Designing a nanobody against a bacterial DUF86 domain protein

This site asks a binder to handle opposite charges and exposed hydrocarbon within one small patch of helix and loop. Acidic side chains lie near a lysine, a leucine and a methionine, so a partner has to cover the greasy parts without stranding a charge away from water. The target is a bacterial DUF86 domain-containing protein, possibly one domain of a longer chain, and the binder is a nanobody. All structures and changes in binding described here are computed, and none has been measured.

Target sequence: MRDYKLYLSDILESAKKILDYTKNITYDEFMLDSKTIDAVVRNLEIIGEAANKIPEKITALYPEIPWRSMIGMRNLLVHEYFGVSIKIIWETIKRDIPDLIKKIENINL

Starting nanobody: QVQLQESGGGLVQAGGSLRLSCAASGNEEKIRILGWYRQAPGKEREFVAAINRDQNTVYADSVKGRFTISRDNAKNTVYLQMNSLKPEDTAVYYCASRARKYWGQGTQVTVSS

In silico complex, binder last:
Amino acid sequence: MRDYKLYLSDILESAKKILDYTKNITYDEFMLDSKTIDAVVRNLEIIGEAANKIPEKITALYPEIPWRSMIGMRNLLVHEYFGVSIKIIWETIKRDIPDLIKKIENINL
Amino acid sequence: QVQLQESGGGLVQAGGSLRLSCAASGNEEKIRILGWYRQAPGKEREFVAAINRDQNTVYADSVKGRFTISRDNAKNTVYLQMNSLKPEDTAVYYCASRARKYWGQGTQVTVSS
């Protein structure tokens, strides 16, 4: 079995954790919730790290998956702490994470 | 499990003040963020203010500068000081836990002209 499926599973697991941690909270609550923010940030980093380890010949088979966006978010969180707003993280949770889950679940394991 | 009990509602003239209290008990994770919501007749419940254990706060634009939320962590009690009250502040005020999973029974605030 190719190792890239393990990285896809890591992405899916971390994305689902983000949704679980933020289930039913509002943006106003999220801004007050440093524990949840930290957990979300860590899982976004895991997602980008796993995406970065998938070979280009594999990522080319799934152009609908936002590989560069996942890696780019991880790089911003690691290198430009002051450049990432809580609002951008929130928008990623509400818009991009559910879409990512659907796209990865469409891959045959 | 969370129990929330509001108190301090009543009738007040426009321009007046009122202080609401919410006594919270139960699961520590669920009460680390507490908020106030309100529902006017015929309208949907709307956010008013929220506070965490570190005393950081968020307010709806409609109440900024007039309402102050505060918290006594030792008593697990949250307060809403409402100043410069307007008739449009008339509503049932509810206390809610994180993610609005638990609600109190509500306390009526009526602001007369």
């Amino acid at each position: 079995m190719r190792d890239y499926k393990l990285y896809l599973s890591d992405i899916l697991e971390s994305a689902k954790k983000i949704l679980d941690y933020t289930k039913n909270i509002t943006y106003d609550e999220f801004m007050l919730d440093s524990k949840t923010i930290d957990a979300v940030v860590r899982n976004l980093e895991i997602i980008g790290e796993a995406a970065n380890k998938i070979p280009e010949k594999i990522t080319a088979l799934y152009p609908e998956i936002p590989w560069r966006s996942m890696i780019g978010m991880r790089n911003l969180l690691v290198h430009e702490y002051f450049g990432v707003s809580i609002k951008i993280i929130w928008e990623t949770i509400k818009r991009d994470i559910p879409d990512l889950i659907k796209k990865i679940e469409n891959i045959n394991l | 499990q969370v129990q929330l009990q509001e108190s301090g509602g009543g009738l007040v003239q426009a321009g007046g003040s009122l202080r609401l209290s919410c006594a919270a008990s139960g699961n520590e994770e669920k009460i680390r963020i507490l908020g106030w919501y309100r529902q006017a007749p015929g309208k949907e419940r709307e956010f008013v203010a929220a506070i965490n254990r570190d005393q950081n706060t968020v307010y709806a634009d409609s109440v900024k500068g007039r309402f102050t939320i505060s918290r006594d962590n030792a008593k697990n009690t949250v307060y809403l000081q409402m100043n410069s009250l307007k008739p449009e502040d008339t509503a049932v005020y509810y206390c809610a836990s994180r993610a609005r999973k638990y609600w109190g029974q509500g306390t009526q605030v009526t602001v007369s002209s």

Numbering runs sequentially along each chain and follows no antibody scheme. Both chains start with a Glu29, so watch which is meant. Mutations are always in the binder, and each step is compared with the baseline, the best design so far, which is initially the starting nanobody.

Step 1 combines L34M in CDR1 with A99G in CDR3. Leu34 has no steady contact with the target, while Ala99 rests against target Asn24 and hydrogen-bonds through its backbone to target Glu29. Predicted affinity falls sharply. The variant has no reliable modelled pose, so no new contacts can be read. Methionine might disturb the nanobody's own packing, or glycine loosen the loop, but the two are not separated.

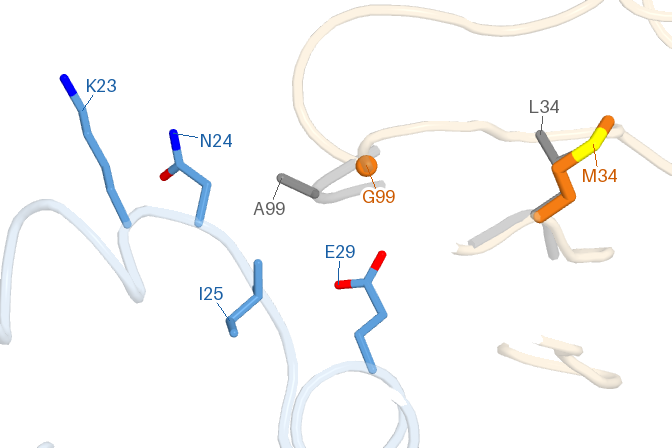
A99G and L34M overlaid on the earlier pose near target Asn24 and Glu29, with old side chains gray, new ones orange and target residues blue. The close-ups each come from a single predicted structure, whose polar contacts are dashed; the text counts only contacts that most of the models share.

Step 2 pairs A99G with V58A in CDR2, where the valine lies against target Asp28, Met31 and Leu32. This variant is predicted to bind more weakly. Its placement is uncertain, though alanine would plausibly cover less of that partly greasy surface than valine does.

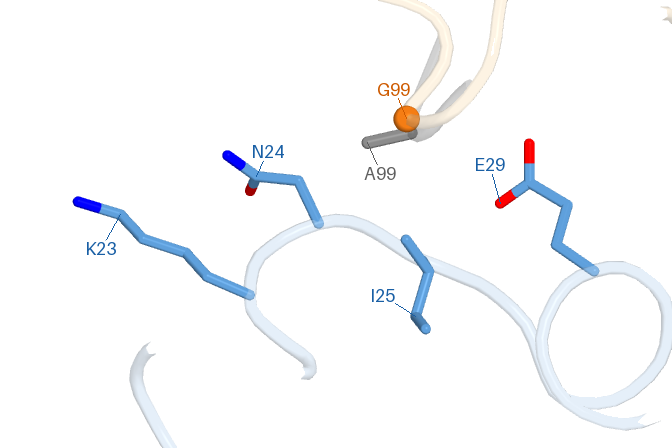
A99G beside target Lys23, Asn24, Ile25 and Glu29.

In step 3, E29D shortens the CDR1 glutamate that forms a salt bridge with target Lys35, and A99N replaces the alanine next to target Asn24. The result is a large fall in predicted affinity, with no dependable pose. Shorter reach at one position or crowding at the other could be responsible.

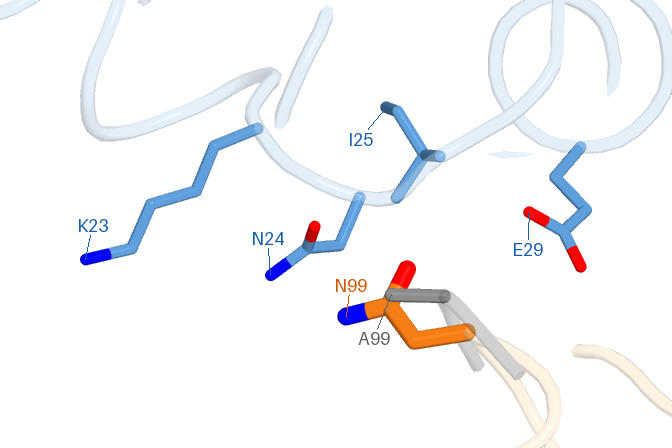
A99N with target Lys23, Asn24, Ile25 and Glu29.

Step 4 makes E29D alone, keeping the charge that pairs with target Lys35 but removing a methylene. Binding is predicted to be much weaker, and the complex is poorly defined. On this baseline the shorter acid is enough to do the damage, perhaps because it meets the lysine less easily from this loop arrangement.

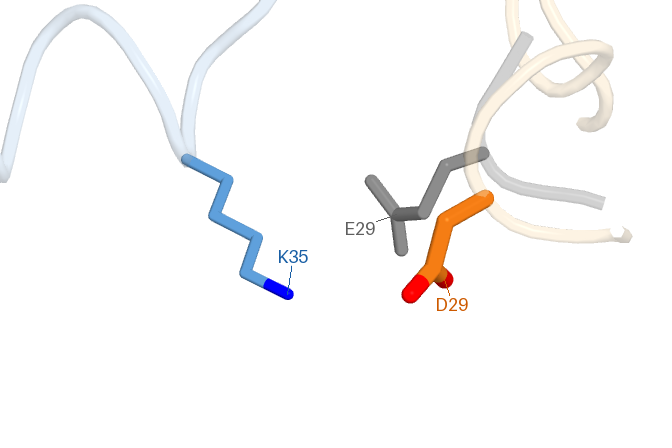
E29D and target Lys35.

Step 5 brings together R32K in CDR1 and A50I in CDR2. Arg32 makes a salt bridge with target Asp33, and Ala50 only grazes target Leu32. Predicted affinity falls, and no trustworthy pose emerges. Lysine keeps the charge but lacks arginine's flat array of hydrogen-bond donors, which may matter, although the isoleucine's share is unknown.

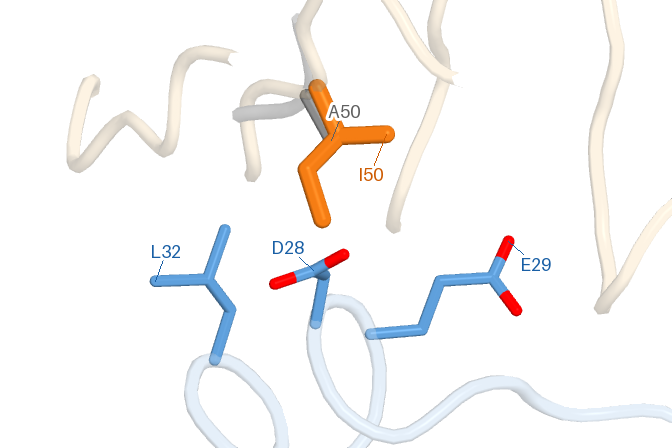
A50I facing target Asp28, Glu29 and Leu32.

Step 6 replaces two arginines, through R32I and R98S. Both pair with target Asp33, and Arg98 in CDR3 also hydrogen-bonds to target Thr36 and the backbone of target Tyr21. The variant is predicted to bind far more weakly. It cannot be placed with confidence, and a likely reason is that the target's aspartate loses its positive partners.

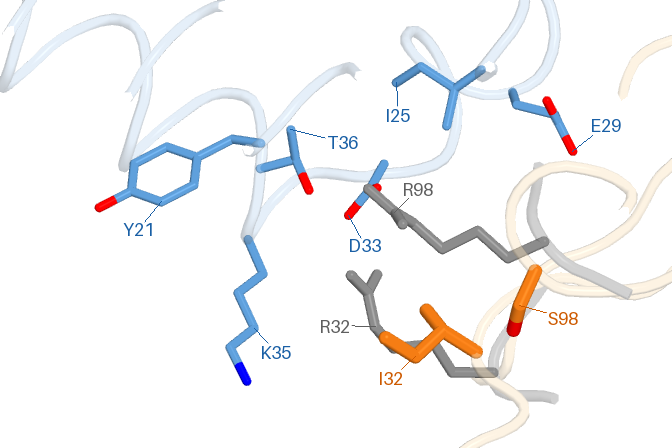
R98S and R32I overlaid on the earlier pose, with target Tyr21, Asp33 and Thr36 among the residues drawn.

Step 7 makes two conservative mutations, I51V and R100K. Ile51 in CDR2 has only a glancing contact with target Leu32, while Arg100 in CDR3 hydrogen-bonds to the backbone of target Asn24. Predicted affinity drops steeply, leaving no clear binding mode. Lysine may fail to reproduce the arginine's hydrogen bond, but an effect of the smaller valine cannot be excluded.

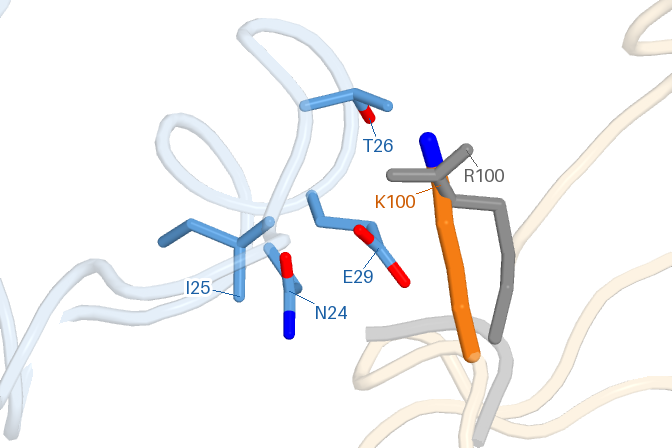
R100K overlaid on the earlier pose by target Asn24, Ile25, Thr26 and Glu29.

Step 8 is S97N, at a CDR3 serine that just brushes target Glu29. The predicted loss of affinity is large. The pose is unresolved, and so faint an original contact does not explain the result. The larger side chain may not suit the loop as it stands in this baseline.

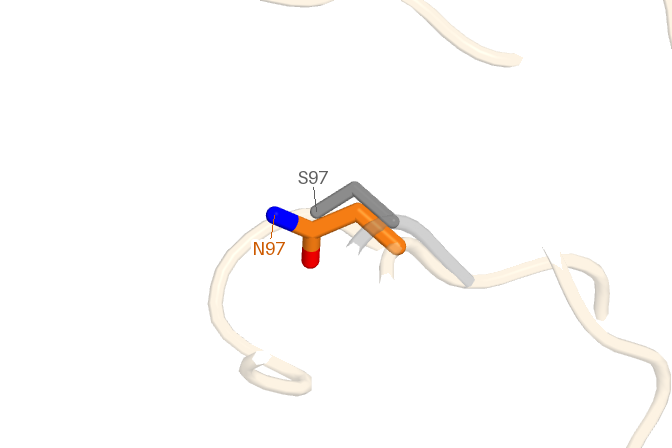
S97N overlaid on the earlier pose, with no target residue near enough to draw.

Step 9 combines E29W with S97A, changing the binder's partner for target Lys35 and the serine at the fringe of target Glu29. This design is predicted to bind much more weakly and has no settled pose. Tryptophan cannot form a salt bridge and adds considerable bulk, a reasonable explanation, though the alanine may contribute.

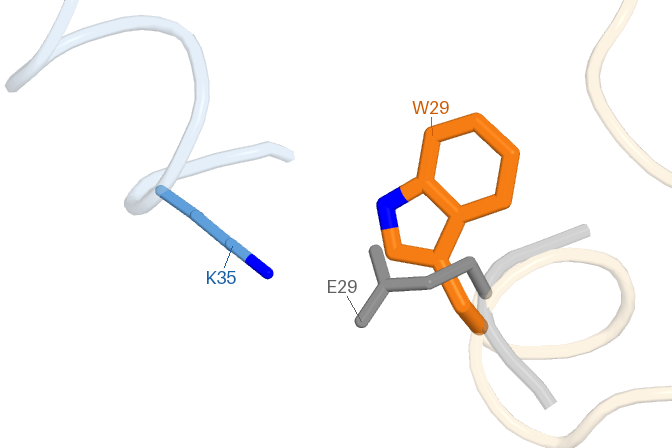
E29W overlaid on the earlier pose beside target Lys35.

Step 10 puts an aromatic ring into CDR2 with N56Y, where asparagine lightly contacts target Leu32. Predicted affinity falls. A tyrosine could in principle cover a leucine, but without a credible pose there is no sign that it does, and the cause of the loss stays open.

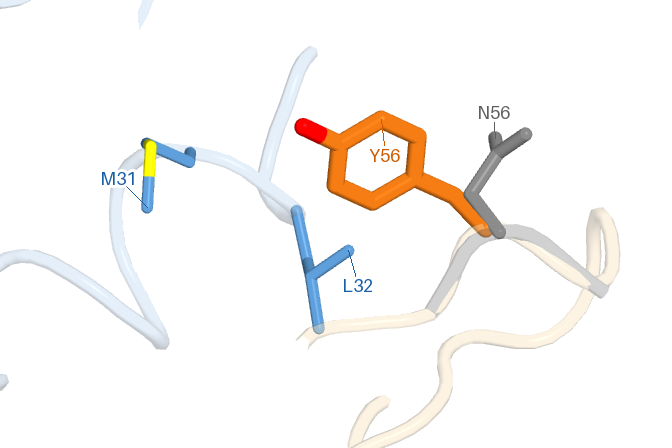
N56Y overlaid on the earlier pose near target Met31 and Leu32.

In step 11, R32T replaces an arginine paired with target Asp33, and T57R changes a CDR2 threonine that skims target Leu32. Much weaker binding is predicted, with the nanobody's position left uncertain. The net charge is unchanged, which suggests that an arginine elsewhere cannot stand in for one at the aspartate, although Arg57 could also be harmful in itself.

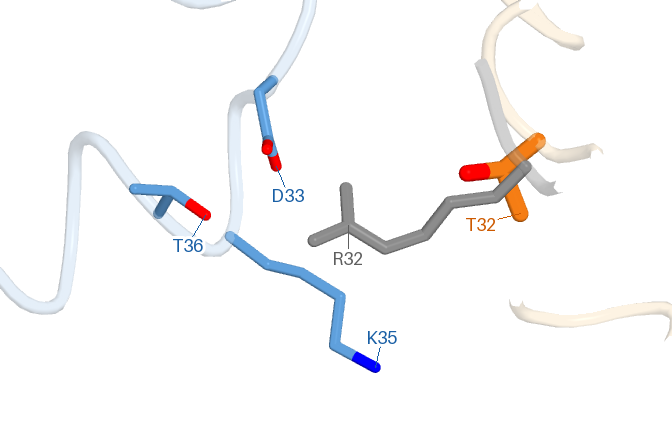
R32T with target Asp33, Lys35 and Thr36.

Step 12 combines A50I and A99G, at the alanine grazing target Leu32 and the alanine against target Asn24. Predicted affinity rises, and the pair becomes the baseline. Ile50 now nestles against target Asp28, Glu29 and Leu32, while Gly99 gives up the Asn24 contact but keeps the backbone hydrogen bond to target Glu29. Binder Arg32 gains a hydrogen bond to target Thr36, whereas the binder's framework Phe47 leaves target Asp28 and its Val58 leaves target Met31.

Isoleucine probably fills space that alanine left empty, and glycine may let CDR3 adjust. Neither is tested alone, and both appeared earlier in unfavorable pairs, so the credit belongs to the combination.

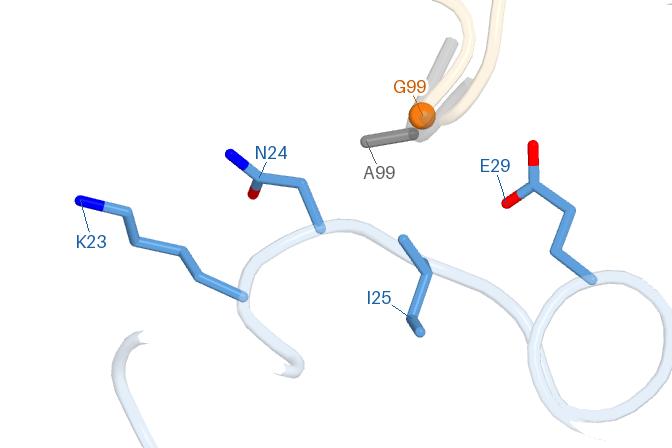
A99G near target Lys23, Asn24, Ile25 and Glu29.

Step 13 repeats S97N on this new baseline, where the serine still only brushes target Glu29. This time the variant is predicted to bind more tightly, and it is carried forward. Asn97 itself remains at the fringe, but binder Arg100 gains a salt bridge with target Glu29. The benefit therefore seems indirect, perhaps through a loop shape that becomes available with Ile50 and Gly99 present. That would fit the opposite result in step 8.

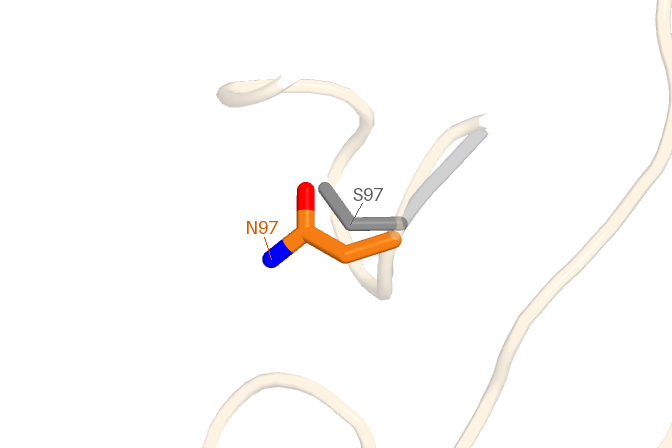
S97N, with no target residue close enough to be shown.

Step 14 reverses a charge with E29R, at the glutamate that both lies along target Lys35 and pairs with it. Predicted affinity falls. Arg29 finds no lasting contact with the target, as one would expect when a positive side chain takes an acid's place opposite a lysine.

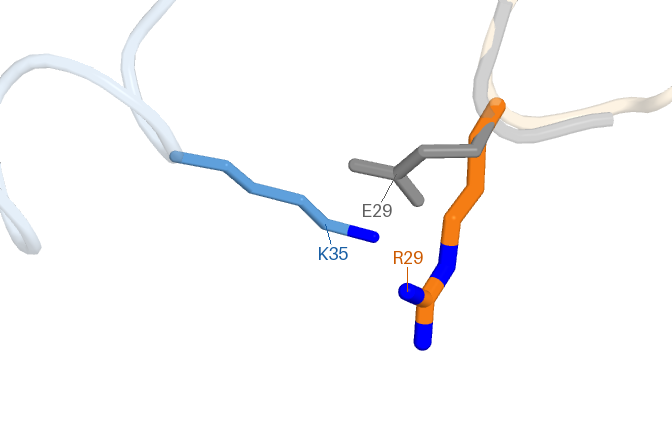
E29R and target Lys35.

Step 15 is R100A, trimming the arginine that now links the backbone of target Asn24 with the side chain of target Glu29. The mutant is predicted to bind far more weakly, and no convincing pose remains. Alanine can supply neither side-chain interaction, so this single mutation argues that Arg100 is an anchor.

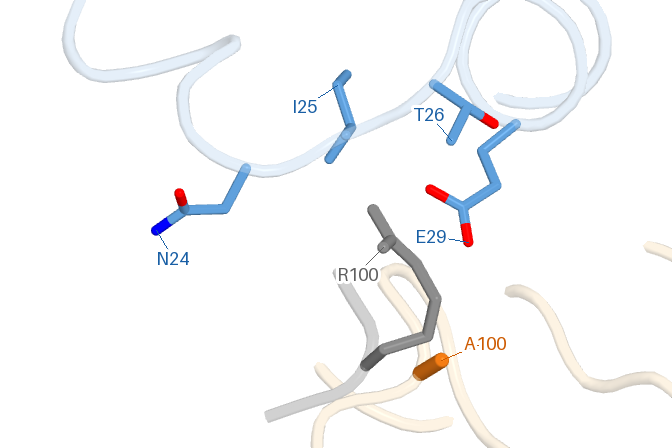
R100A beside target Asn24, Ile25, Thr26 and Glu29.

Step 16 changes CDR2 with I50L and N52D. Ile50 contacts target Asp28, Glu29 and Leu32, and Asn52 rests on that leucine and hydrogen-bonds to its backbone. Predicted affinity falls a long way, and the pose becomes unreliable. Aspartate lacks the amide's donor group and brings negative charge to an acidic region, while leucine branches differently from isoleucine. Either could spoil the fit.

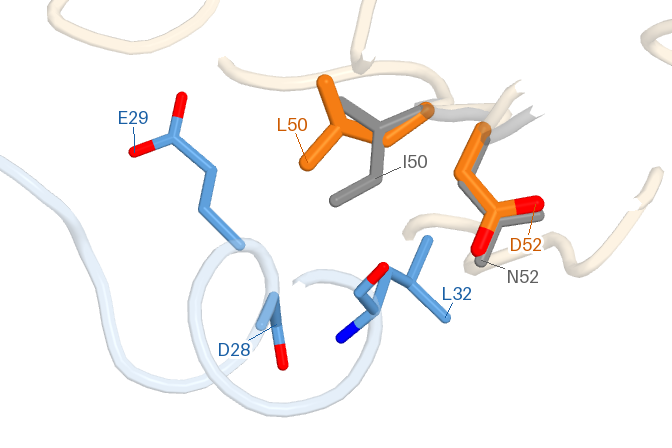
I50L and N52D overlaid on the earlier pose by target Asp28, Glu29 and Leu32.

Step 17 introduces I33Y and N97L. Ile33 in CDR1 sits against target Leu32 and Asp33, and Asn97 is on the margin of target Glu29. Binding is predicted to weaken greatly. With no firm pose, one can only suggest that tyrosine is too large for the space or that leucine upsets CDR3.

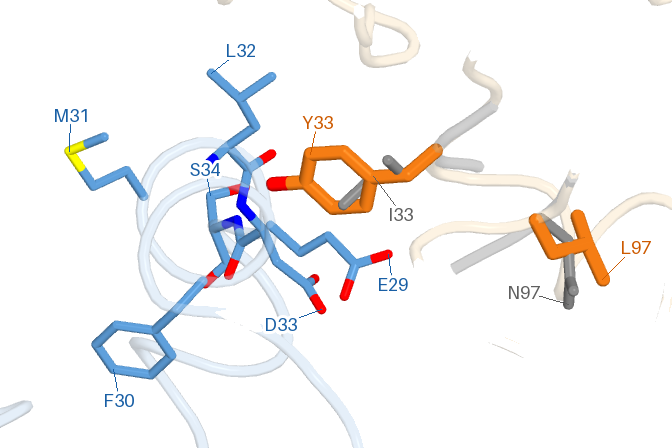
I33Y and N97L overlaid on the earlier pose along target Glu29 to Ser34.

Step 18 pairs E29D with I31L in CDR1. The glutamate lies against target Lys35 in a salt bridge, and Ile31 has no persistent target contact. The pair is predicted to bind more tightly and joins the baseline. Asp29 keeps the salt bridge, and Leu31 still makes no steady contact. Binder Ile33 now also reaches target Glu29, and binder Arg32 leans on target Lys35 despite their like charges.

CDR1 appears to settle differently, perhaps with Asp29 offsetting that repulsion. E29D was costly in step 4, so its acceptance here could depend on Leu31, on the mutations adopted since, or on both.

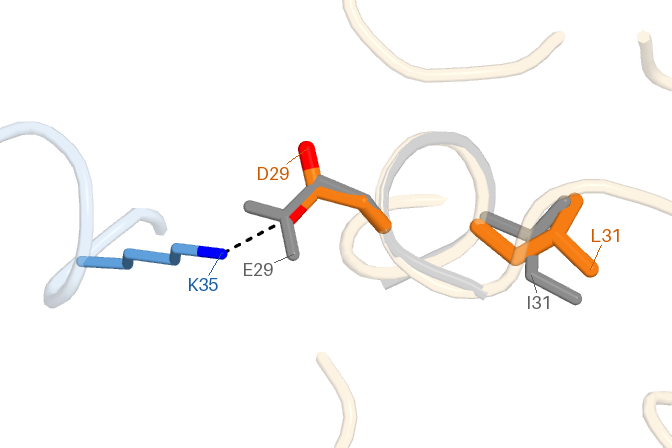
E29D and I31L, with target Lys35.

Step 19 is N97R, at the asparagine bordering target Glu29. Predicted affinity falls, so the baseline stays. Arg97 hardly engages that glutamate despite its opposite charge, and binder Arg100 loses its salt bridge there while picking up a contact with target Thr26. As in step 13, position 97 seems to act through the placement of Arg100.

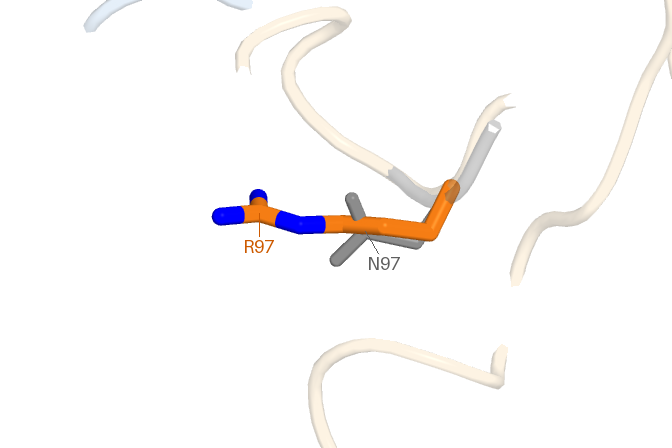
N97R, with no target residue within drawing range.

The best design overall is that of step 18, carrying E29D, I31L, A50I, S97N and A99G. It is predicted to bind much more tightly than the starting nanobody, although confidence in its modelled interface is only moderate.

Final nanobody: QVQLQESGGGLVQAGGSLRLSCAASGNEDKLRILGWYRQAPGKEREFVAIINRDQNTVYADSVKGRFTISRDNAKNTVYLQMNSLKPEDTAVYYCANRGRKYWGQGTQVTVSS

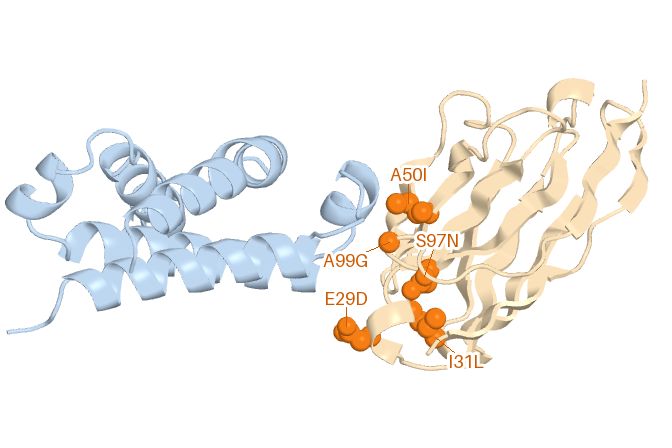
The whole final complex, with the target pale blue, the binder pale orange and side chains that differ from the start as orange spheres.

For this target, the predictions favor arginines placed where they can both pair with an acid and donate further hydrogen bonds. Binder Arg32 and Arg98 converge on target Asp33 and Thr36, with Arg98 also reaching the backbone of Tyr21, while binder Arg100 joins target Glu29 to the backbone of Asn24. Opposite target Lys35, they favor an acid at binder position 29, whose preferred length depends on the rest of the design.

Around target Leu32, they favor medium-sized branched side chains, the binder's Ile33, Ile50 and Val58, with the neutral amide of Asn52 meeting the leucine's backbone. Gly99 and Asn97 suit CDR3 in the company of Ile50, and Leu31 is supported only alongside Asp29.

The predictions argue against replacing the arginines, even with lysine, and against a positive charge at binder position 29 or 97. Variants with an aromatic at 29, 33 or 56, or an acid at 52, also fare poorly, though many of these judgments rest on paired mutations and uncertain poses. A mutation disfavored on one baseline can still be favored once its surroundings change.